Scientist: One helix at this site carries a glycine, which leaves a gap among its larger neighbours and little but backbone to grip. The target is a response regulator transcription factor from Adlercreutzia, possibly just one domain of it, and the binder is an antibody Fv.

Target: MAAVAVIAIVTLLVLNKREIDERWGLAFLGKRATEEDERSRLAHRCAEVATRGRLTPREGEVLELLAEGKSLSGVASELIIAEGTAKAHTRHIYEKLGINTRQELLDLLMAES

Starting design: VH: QVQLVQSGAEVKKPGSSVKVSCKASGGTLSNSLTSWVRQAPGQGLEWMGWIIIADGDTNYAQKFQGRVIITADESSNTAYMELNSLKSEDTAVYYCAKEGGGGGGGGGGGNSYGLAIWGQGTMVTVSS VL: DIVLTQTPLSLPVSLGDQASISCRSSQSVVDNDLGTYFHWYLQKPGQSPKLLIYKVSNRASGVPDRFSGSGSGTDFTLKISRVEAEDLGVYFCSQSDKDQRVTFGAGTKLELK

This is the structural model for those sequences.
């Protein structure tokens, strides 16, 4: 009685562990695929928004970095420009798109065209 | 280190125009915001506008909109401010000033912000 | 335009005194998205202005630690813990707002009693 129950519990734990490991592996791969798909959708959406907003090439680069979640300091470092310059580009982007905040930018990028 | 050298003093008649130059050495203006600020004798600082030299984007103070033109020549590393329809109250020292950072500083431009580098100033006198 | 009101306009001191200069904006200059672009400058007699403090509280290169900046919202303060002769001159506050416009306060003259 007790030995059979212990074997059943251990067997169940082993089977669940394997299934859990496979599910976690599949979840990780699905998470990566979903993140890559979202990044691709964001990149295409950024290009569309930049065209519709008549953004300059530099503003388009700033838009992509903002969409990736970079701070103004991060944008400045990436583009090798001063932070005040990155701020000015960001304000021009917001003005051309009729928005005021990063959240509004993200909402715009996620909205259906 | 980055230095801003401005053109010399000018005496102008009312109704004329002036164009002041600001040349950078030891670094580039291309990666930073460049402002023009003036100071009438005995008065405070008055911002006129800025330019992002790499793409020519400008922003002007409302008081100067329509009279000021800020330009740049990226190949000569020089910014310009032109003020039209001069009046006696335009008598002032005109400064160019560059924000810090952007990798354009000649000794390792840190990411400092605000107008970190100032030209020596250009006196413009408007008199009949 | 955002108006910056400095107080006092003249601040007589003895060397070694602590000095405090206030700057109030007509509306909030805090931008939780882009940062707070509020700065302090010193102009010594016959010289160009010099950046002292950027983004509220950061000392510019070469500025002694007796200078400190603080504030939030509409109220900002520059403090000098022990005034030295080289600190005499006119102090200006400055801001760059969400409209990308720059304004200066009228200045505070720090002078000997």
């Amino acid at each position: 009685m007790a030995a059979v129950a212990v074997i059943a519990i251990v067997t169940l734990l082993v089977l669940n562990k394997r299934e859990i490991d496979e599910r976690w592996g599949l979840a990780f791969l699905g998470k990566r695929a979903t993140e890559e798909d979202e990044r691709s959708r964001l990149a295409h959406r950024c290009a569309e928004v930049a065209t519709r907003g008549r953004l300059t090439p530099r503003e388009g680069e700033v838009l992509e970095l903002l969409a990736e979640g970079k701070s103004l300091s991060g944008v400045a470092s990436e583009l090798i420009i001063a932070e005040g310059t990155a701020k000015a580009h960001t304000r021009h982007i917001y003005e051309k798109l009729g928005i005021n905040t990063r959240q509004e930018l993200l909402d715009l990028l996620m909205a259906e065209s | 280190q980055v230095q801003l050298v401005q053109s010399g003093a000018e005496v102008k008649k009312p109704g004329s125009s002036v164009k002041v130059s600001c040349k950078a050495s030891g670094g580039t203006l291309s990666n930073s915001l460049t402002s023009w600020v003036r100071q009438a004798p005995g008065q405070g600082l008055e911002w006129m506008g800025w330019i992002i030299i790499a793409d020519g984007d400008t922003n002007y103070a409302q008081k100067f909109q329509g009279r000021v033109i800020i330009t740049a020549d990226e190949s000569s590393n020089t910014a310009y401010m032109e003020l039209n329809s001069l009046k006696s109250e335009d008598t002032a020292v005109y400064y160019c000033a560059k924000e810090g950072g952007g990798g354009g500083g000649g000794g390792g431009g840190g990411n400092s912000y605000g107008l970190a580098i100032w030209g020596q100033g250009t006196m413009v006198t408007v008199s009949s | 335009d955002i108006v910056l009101t400095q107080t006092p306009l003249s601040l007589p001191v003895s060397l070694g005194d602590q000095a405090s200069i206030s700057c109030r904006s007509s509306q909030s200059v805090v931008d939780n998205d882009l940062g707070t672009y509020f700065h302090w400058y010193l102009q010594k007699p016959g010289q160009s202005p010099k950046l002292l403090i950027y983004k509220v509280s950061n000392r510019a290169s070469g500025v002694p630690d007796r200078f400190s900046g603080s504030g939030s919202g509409t109220d900002f303060t520059l403090k000098i813990s022990r005034v030295e002769a080289e600190d005499l001159g006119v102090y200006f506050c400055s801001q760059s707002d969400k409209d990308q416009r720059v304004t200066f306060g009228a200045g505070t003259k720090l002078e000997l009693k």

Colleague: The structures are predictions, and every effect on binding is inferred from those models rather than measured. Numbering runs sequentially along each chain. Antibody residues are marked heavy or light, and the rest belong to the target.

That glycine is Gly84. Heavy Glu99 hydrogen-bonds to the backbone there, while the light chain meets Glu83, Lys87, Arg91 and Arg102. The starting design is our first baseline.

Scientist: What happens with heavy Asn31Tyr/light Lys98Trp?

Colleague: The mutant ranks lower. Heavy Asn31, in CDR-H1, makes a backbone-to-backbone hydrogen bond with Ala82, and light Lys98, in CDR-L3, only grazes Arg91. With both aromatics present, no reliable binding pose emerges, so neither can be singled out.

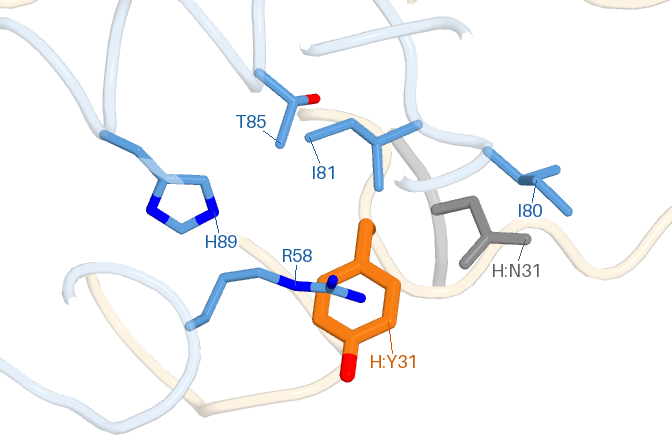
Heavy Asn31Tyr, laid onto the baseline pose near Arg58, Ile80 and Ile81, with the old side chain gray, the new one orange and target residues blue. Here and below, any dashes link polar atoms that lie close in one sampled model; a bond that most other predictions lack is treated as absent in the text.

Scientist: How about heavy Asp57Ala/light Tyr37Trp?

Colleague: The modelled interface improves, making this the baseline. Heavy Asp57, in CDR-H2, hydrogen-bonds to His92 but sits near the like charge of Glu59, and alanine removes both interactions. In CDR-L1, light Tyr37 hydrogen-bonds to Glu83 and rests against it and Lys87. Tryptophan gives up the bond but spreads onto Leu72 and Gly84 as well. Light Asp97 also gains a salt bridge to Arg91, though light Lys55 loses its bridge to Glu83.

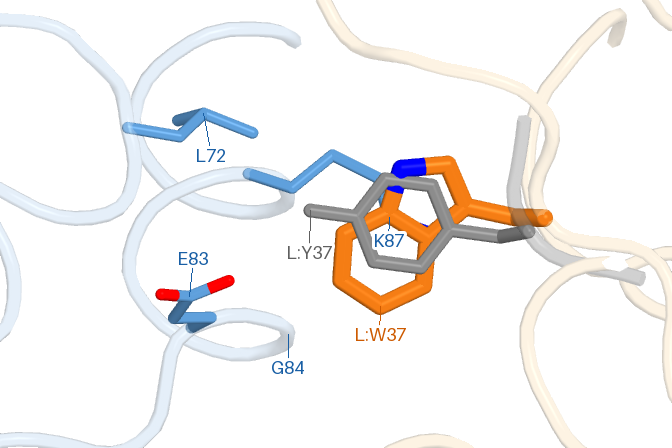
Light Tyr37Trp beside Leu72, Glu83, Gly84 and Lys87.

Scientist: And heavy Glu99Thr/Gly100Val?

Colleague: That pair is predicted to impair binding severely, leaving no dependable pose. Heavy Glu99, in CDR-H3, hydrogen-bonds to the backbone of Gly84 and Thr85 and to the Thr85 side chain. Threonine probably lacks the reach and charge for this, and valine may crowd the loop where heavy Gly100 skims Ala82.

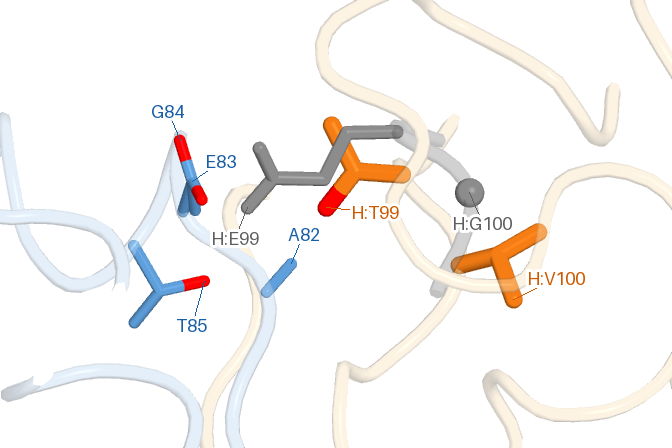
Heavy Glu99Thr/Gly100Val beside the stretch from Ala82 to Thr85.

Scientist: What does light Trp37Tyr do alone?

Colleague: The mutant ranks lower, and its pose is uncertain. This reversion isolates the tryptophan's contribution. Its broader ring seems to cover the patch of Leu72, Glu83, Gly84 and Lys87 better than tyrosine can.

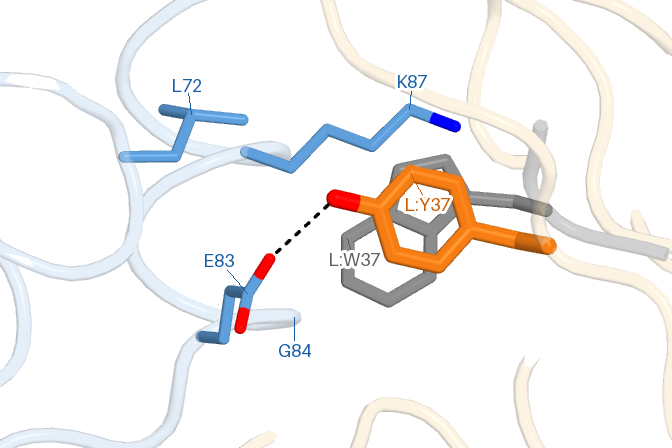
Light Trp37Tyr beside Leu72, Glu83, Gly84 and Lys87.

Scientist: What about heavy Glu99Asp/light Leu34Lys?

Colleague: The modelled interface deteriorates sharply, with no trustworthy pose. Aspartate keeps the charge but is one carbon shorter, so it may fall short of Gly84 and Thr85. Light Leu34 lies against Leu72 and Arg91, where lysine would put a positive charge beside a hydrophobic residue and another cation. Either could be responsible.

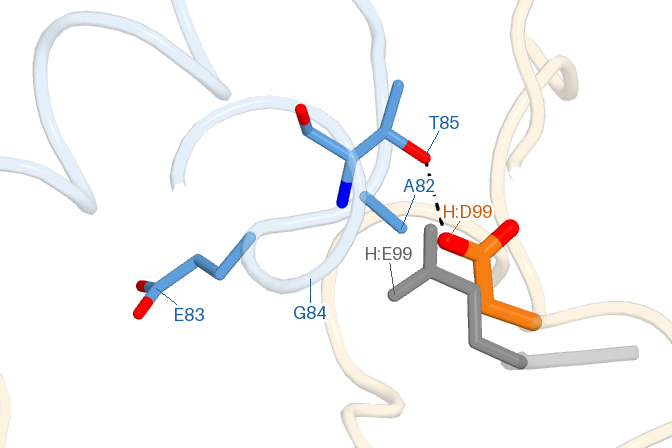
Heavy Glu99Asp beside Ala82, Glu83, Gly84 and Thr85.

Scientist: How does light Trp37Thr/Gln100Asn fare?

Colleague: It is predicted to bind more weakly. Threonine makes no lasting contact where the tryptophan covered a broad patch. Light Gln100 rests on Arg91, whereas asparagine instead hydrogen-bonds to the Gly84 backbone. Light Asp31 also loses a salt bridge to Arg91. The new bond apparently cannot repay those losses.

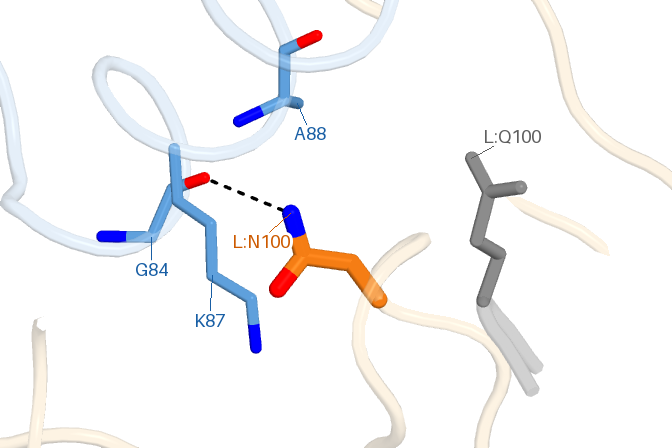
Light Gln100Asn near Gly84, Lys87 and Ala88, with the old binder laid onto the new pose.

Scientist: Suppose we combine heavy Asn31Tyr/light Trp37Tyr/light Lys98Trp?

Colleague: The mutant ranks far lower and cannot be placed with confidence. In the baseline, heavy Asn31 touches Ile81 and bonds to Ala82, while light Lys98 sits near the like charge of Arg91. Removing that repulsion might be expected to help, but light Trp37Tyr is already unfavorable alone, and the other mutations' shares remain unclear.

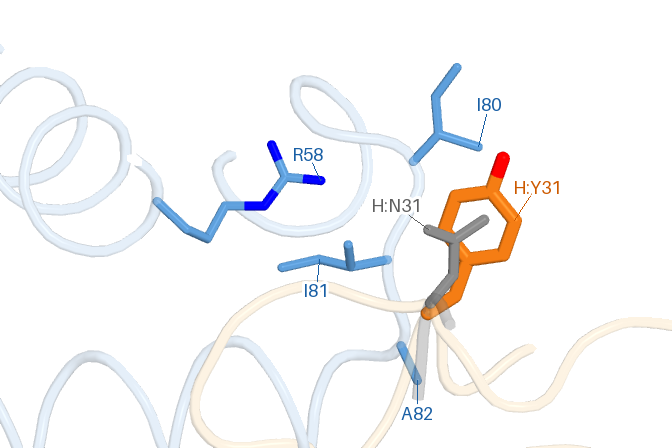
Heavy Asn31Tyr, laid onto the baseline pose near Arg58, Ile80, Ile81 and Ala82.

Scientist: And light Trp37Ser/Gln100Gly?

Colleague: The modelled interaction gets much weaker, and no convincing pose is found. Serine is too small to span Leu72 to Lys87, and glycine has no side chain to lay against Arg91. Losing both packing surfaces is the likely cause.

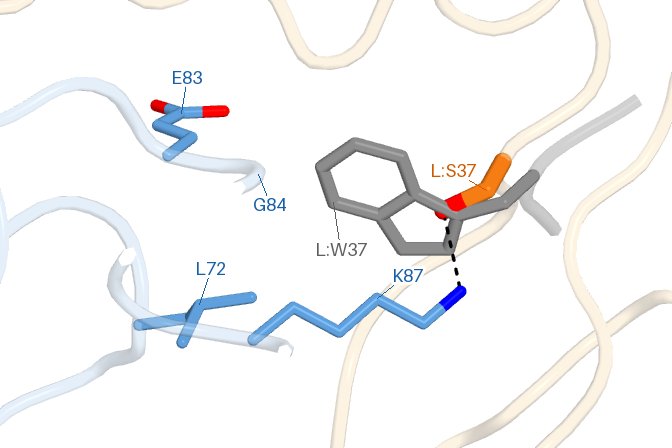
Light Trp37Ser beside Leu72, Glu83, Gly84 and Lys87.

Scientist: What comes of heavy Asn31Tyr/Ala57Asp?

Colleague: This mutant is predicted to bind more tightly and becomes the baseline. Heavy Tyr31 keeps the asparagine's contact with Ile81 and its backbone bond to Ala82, and a ring may suit isoleucine better. Yet heavy Asp57 swaps alanine's faint touch on His92 for a like charge near Glu59, and heavy Glu99 loses its bond to Gly84, so the contacts don't really explain the gain. The tyrosine is at least tolerated when light Trp37 and Lys98 are present.

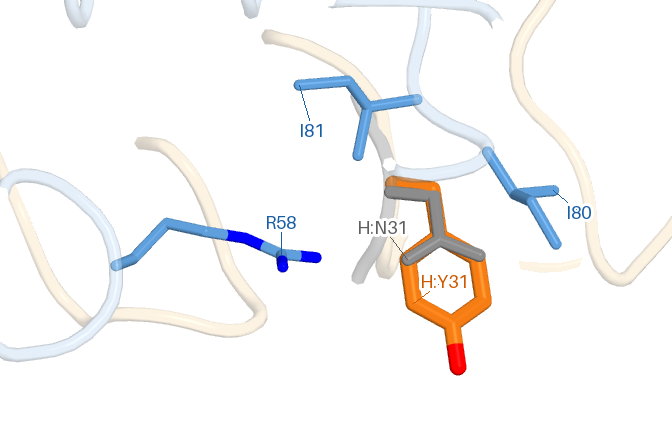
Heavy Asn31Tyr near Arg58, Ile80 and Ile81.

Scientist: What about heavy Asp55Tyr/Asp57Lys?

Colleague: The modelled interface deteriorates badly. Heavy Asp55 lies against Arg58 and hydrogen-bonds to His89. Tyrosine touches both, plus Thr85, but loses the bond and the negative charge. Heavy Lys57 turns repulsion from Glu59 into a salt bridge and bonds to His92. However, heavy Leu33 and Trp50 come off Ala88, and heavy Leu33 loses its backbone bond to Thr85. Attractive local contacts may come at the cost of the central fit.

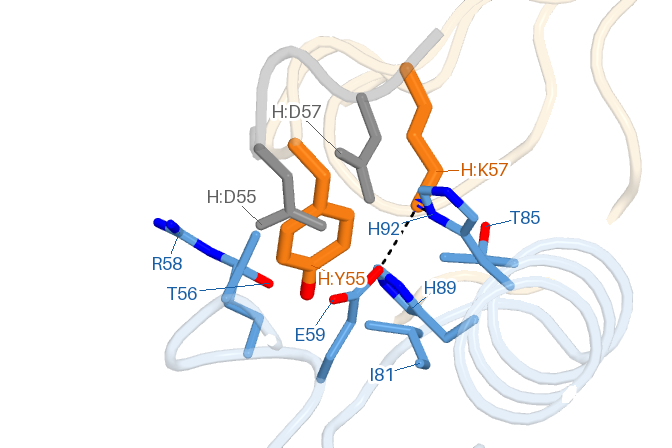
Heavy Asp55Tyr/Asp57Lys among Arg58, Glu59, Thr85, His89 and His92.

Scientist: And heavy Ser32Thr/Asp57His?

Colleague: It ranks much lower. Threonine, like heavy Ser32, only brushes Ala82 and Thr85, while histidine drops the charge near Glu59 and settles against His92. Across the interface, light Trp37 loses Leu72, light Asp97 stops packing against Lys87, and light Asp33 against Arg102. That suggests an unfavorable shift of the whole binder.

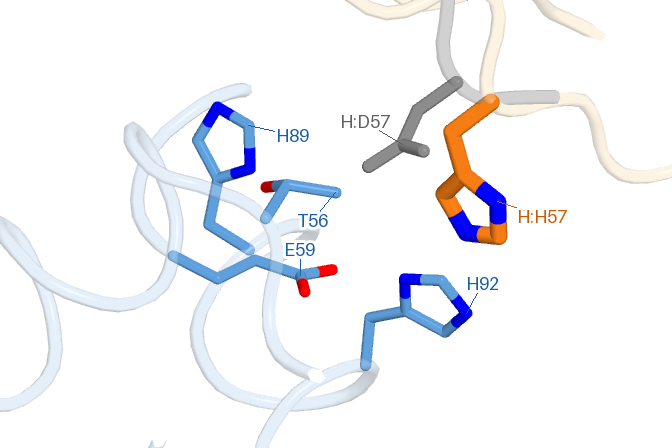
Heavy Asp57His near Glu59, His89 and His92.

Scientist: How does heavy Ile52Val/Gly100Asn compare?

Colleague: A large loss of binding is predicted. Heavy Ile52 spans Thr85 and His89, but the shorter valine reaches only Thr85. Asparagine adds nothing to the glycine's slight contact with Ala82, and light Asp97 no longer rests on Lys87. These modest changes hardly explain the size of the drop, though replacing glycine may restrict CDR-H3.

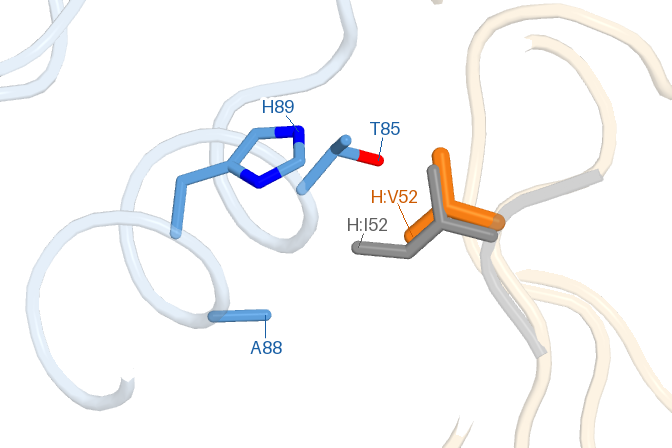
Heavy Ile52Val near Thr85, Ala88 and His89.

Scientist: What happens with heavy Asp57Ile/Ser112Glu/Tyr113Ser?

Colleague: The modelled interaction gets stronger, and the baseline takes on all three. Isoleucine removes the charge near Glu59 and just grazes His89. Heavy position 112 has no stable target contact before or after, and heavy Ser113 gives up the tyrosine's hydrogen bond and packing with Glu83. Meanwhile heavy Glu99 regains its bond to Gly84, heavy Leu33 packs there, and heavy Asp55 packs against His89 in place of heavy Ile52. The binder may be better seated, but no single mutation can take the credit.

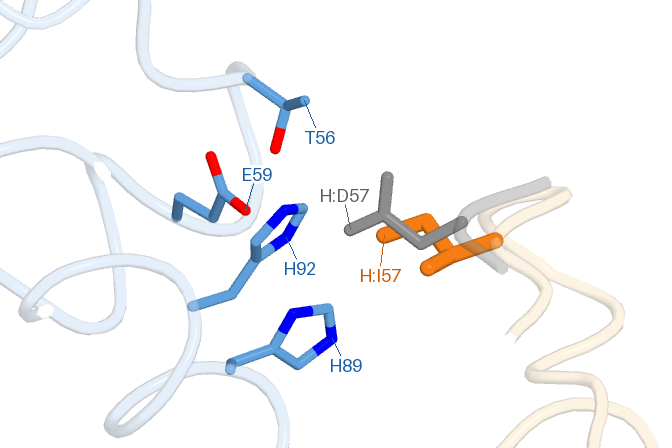
Heavy Asp57Ile near Glu59, His89 and His92.

Scientist: And heavy Ile57Asp/light Ser96Leu?

Colleague: That is predicted to impair binding. The aspartate hydrogen-bonds to His92, but heavy Asp55 stops packing against His89. Light Ser96 has a backbone hydrogen bond to Lys87, which gives way to packing with leucine. That lost bond may matter, especially as heavy Asp57 has also appeared in a mutant that ranks higher.

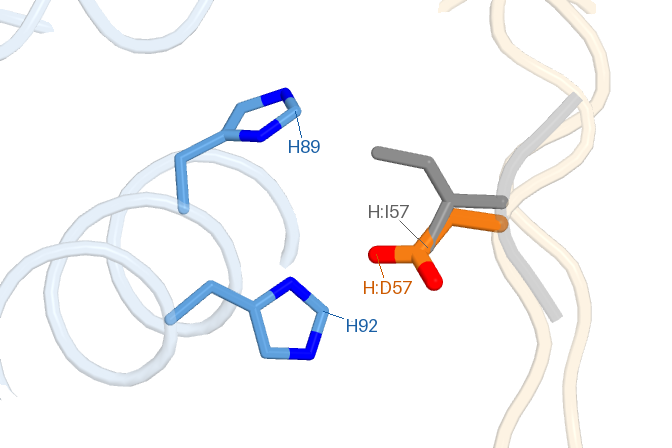
Heavy Ile57Asp near His89 and His92.

Scientist: What does light Gln100Arg do?

Colleague: The modelled interface improves, and this becomes the baseline. The glutamine lies against Arg91 and hydrogen-bonds to Glu95. Arginine keeps the Arg91 contact, adds His92 and forms a salt bridge with Glu95, so its length and charge seem to suit this spot despite the neighbouring cation. Heavy Ile52 also regains His89, and heavy Gly103 makes a backbone-to-backbone bond with Ile80.

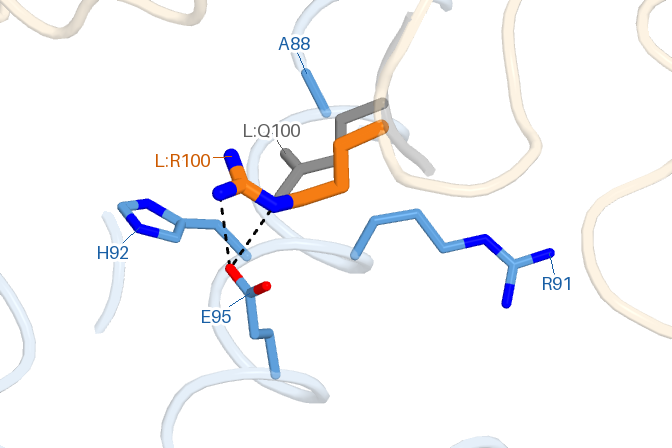
Light Gln100Arg among Ala88, Arg91, His92 and Glu95.

Scientist: Where does that leave the design?

Colleague: That mutant is the best overall, ranking far higher than the start, with a confidently predicted interface. It carries heavy Asn31Tyr/Asp57Ile/Ser112Glu/Tyr113Ser and light Tyr37Trp/Gln100Arg.

Final design: VH: QVQLVQSGAEVKKPGSSVKVSCKASGGTLSYSLTSWVRQAPGQGLEWMGWIIIADGITNYAQKFQGRVIITADESSNTAYMELNSLKSEDTAVYYCAKEGGGGGGGGGGGNESGLAIWGQGTMVTVSS VL: DIVLTQTPLSLPVSLGDQASISCRSSQSVVDNDLGTWFHWYLQKPGQSPKLLIYKVSNRASGVPDRFSGSGSGTDFTLKISRVEAEDLGVYFCSQSDKDRRVTFGAGTKLELK

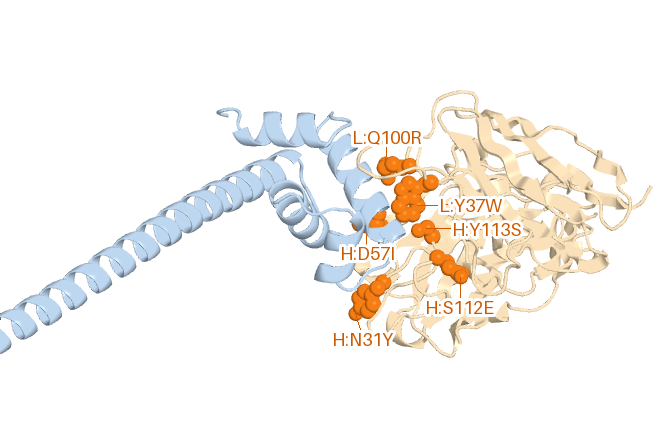
The whole final complex, with the target pale blue, the binder pale orange and side chains that differ from the start as orange spheres.

Scientist: So what does this target want from a binder?

Colleague: The predictions favor tryptophan at light 37, covering Leu72, Glu83, Gly84 and Lys87, and arginine at light 100, reaching Glu95. Those have the clearest support, from single mutations.

They also favor keeping glutamate at heavy 99 for Gly84 and Thr85, glycine at heavy 100, and isoleucine at heavy 52 and aspartate at heavy 55 beside His89, though these are only ever changed in combination. Around that core, light Leu34 supplies hydrophobic packing, and light Asp31, Asp33 and Asp97 pair with the basic patch of Lys87, Arg91 and Arg102. Heavy Tyr31, heavy Leu33 and light Ser96 add backbone hydrogen bonds. Heavy 57 shows no clear preference.

The models argue against shrinking light 37, shortening heavy 99 or 52, and buying a new salt bridge or hydrogen bond at the expense of the fit around Thr85, Lys87 and Ala88.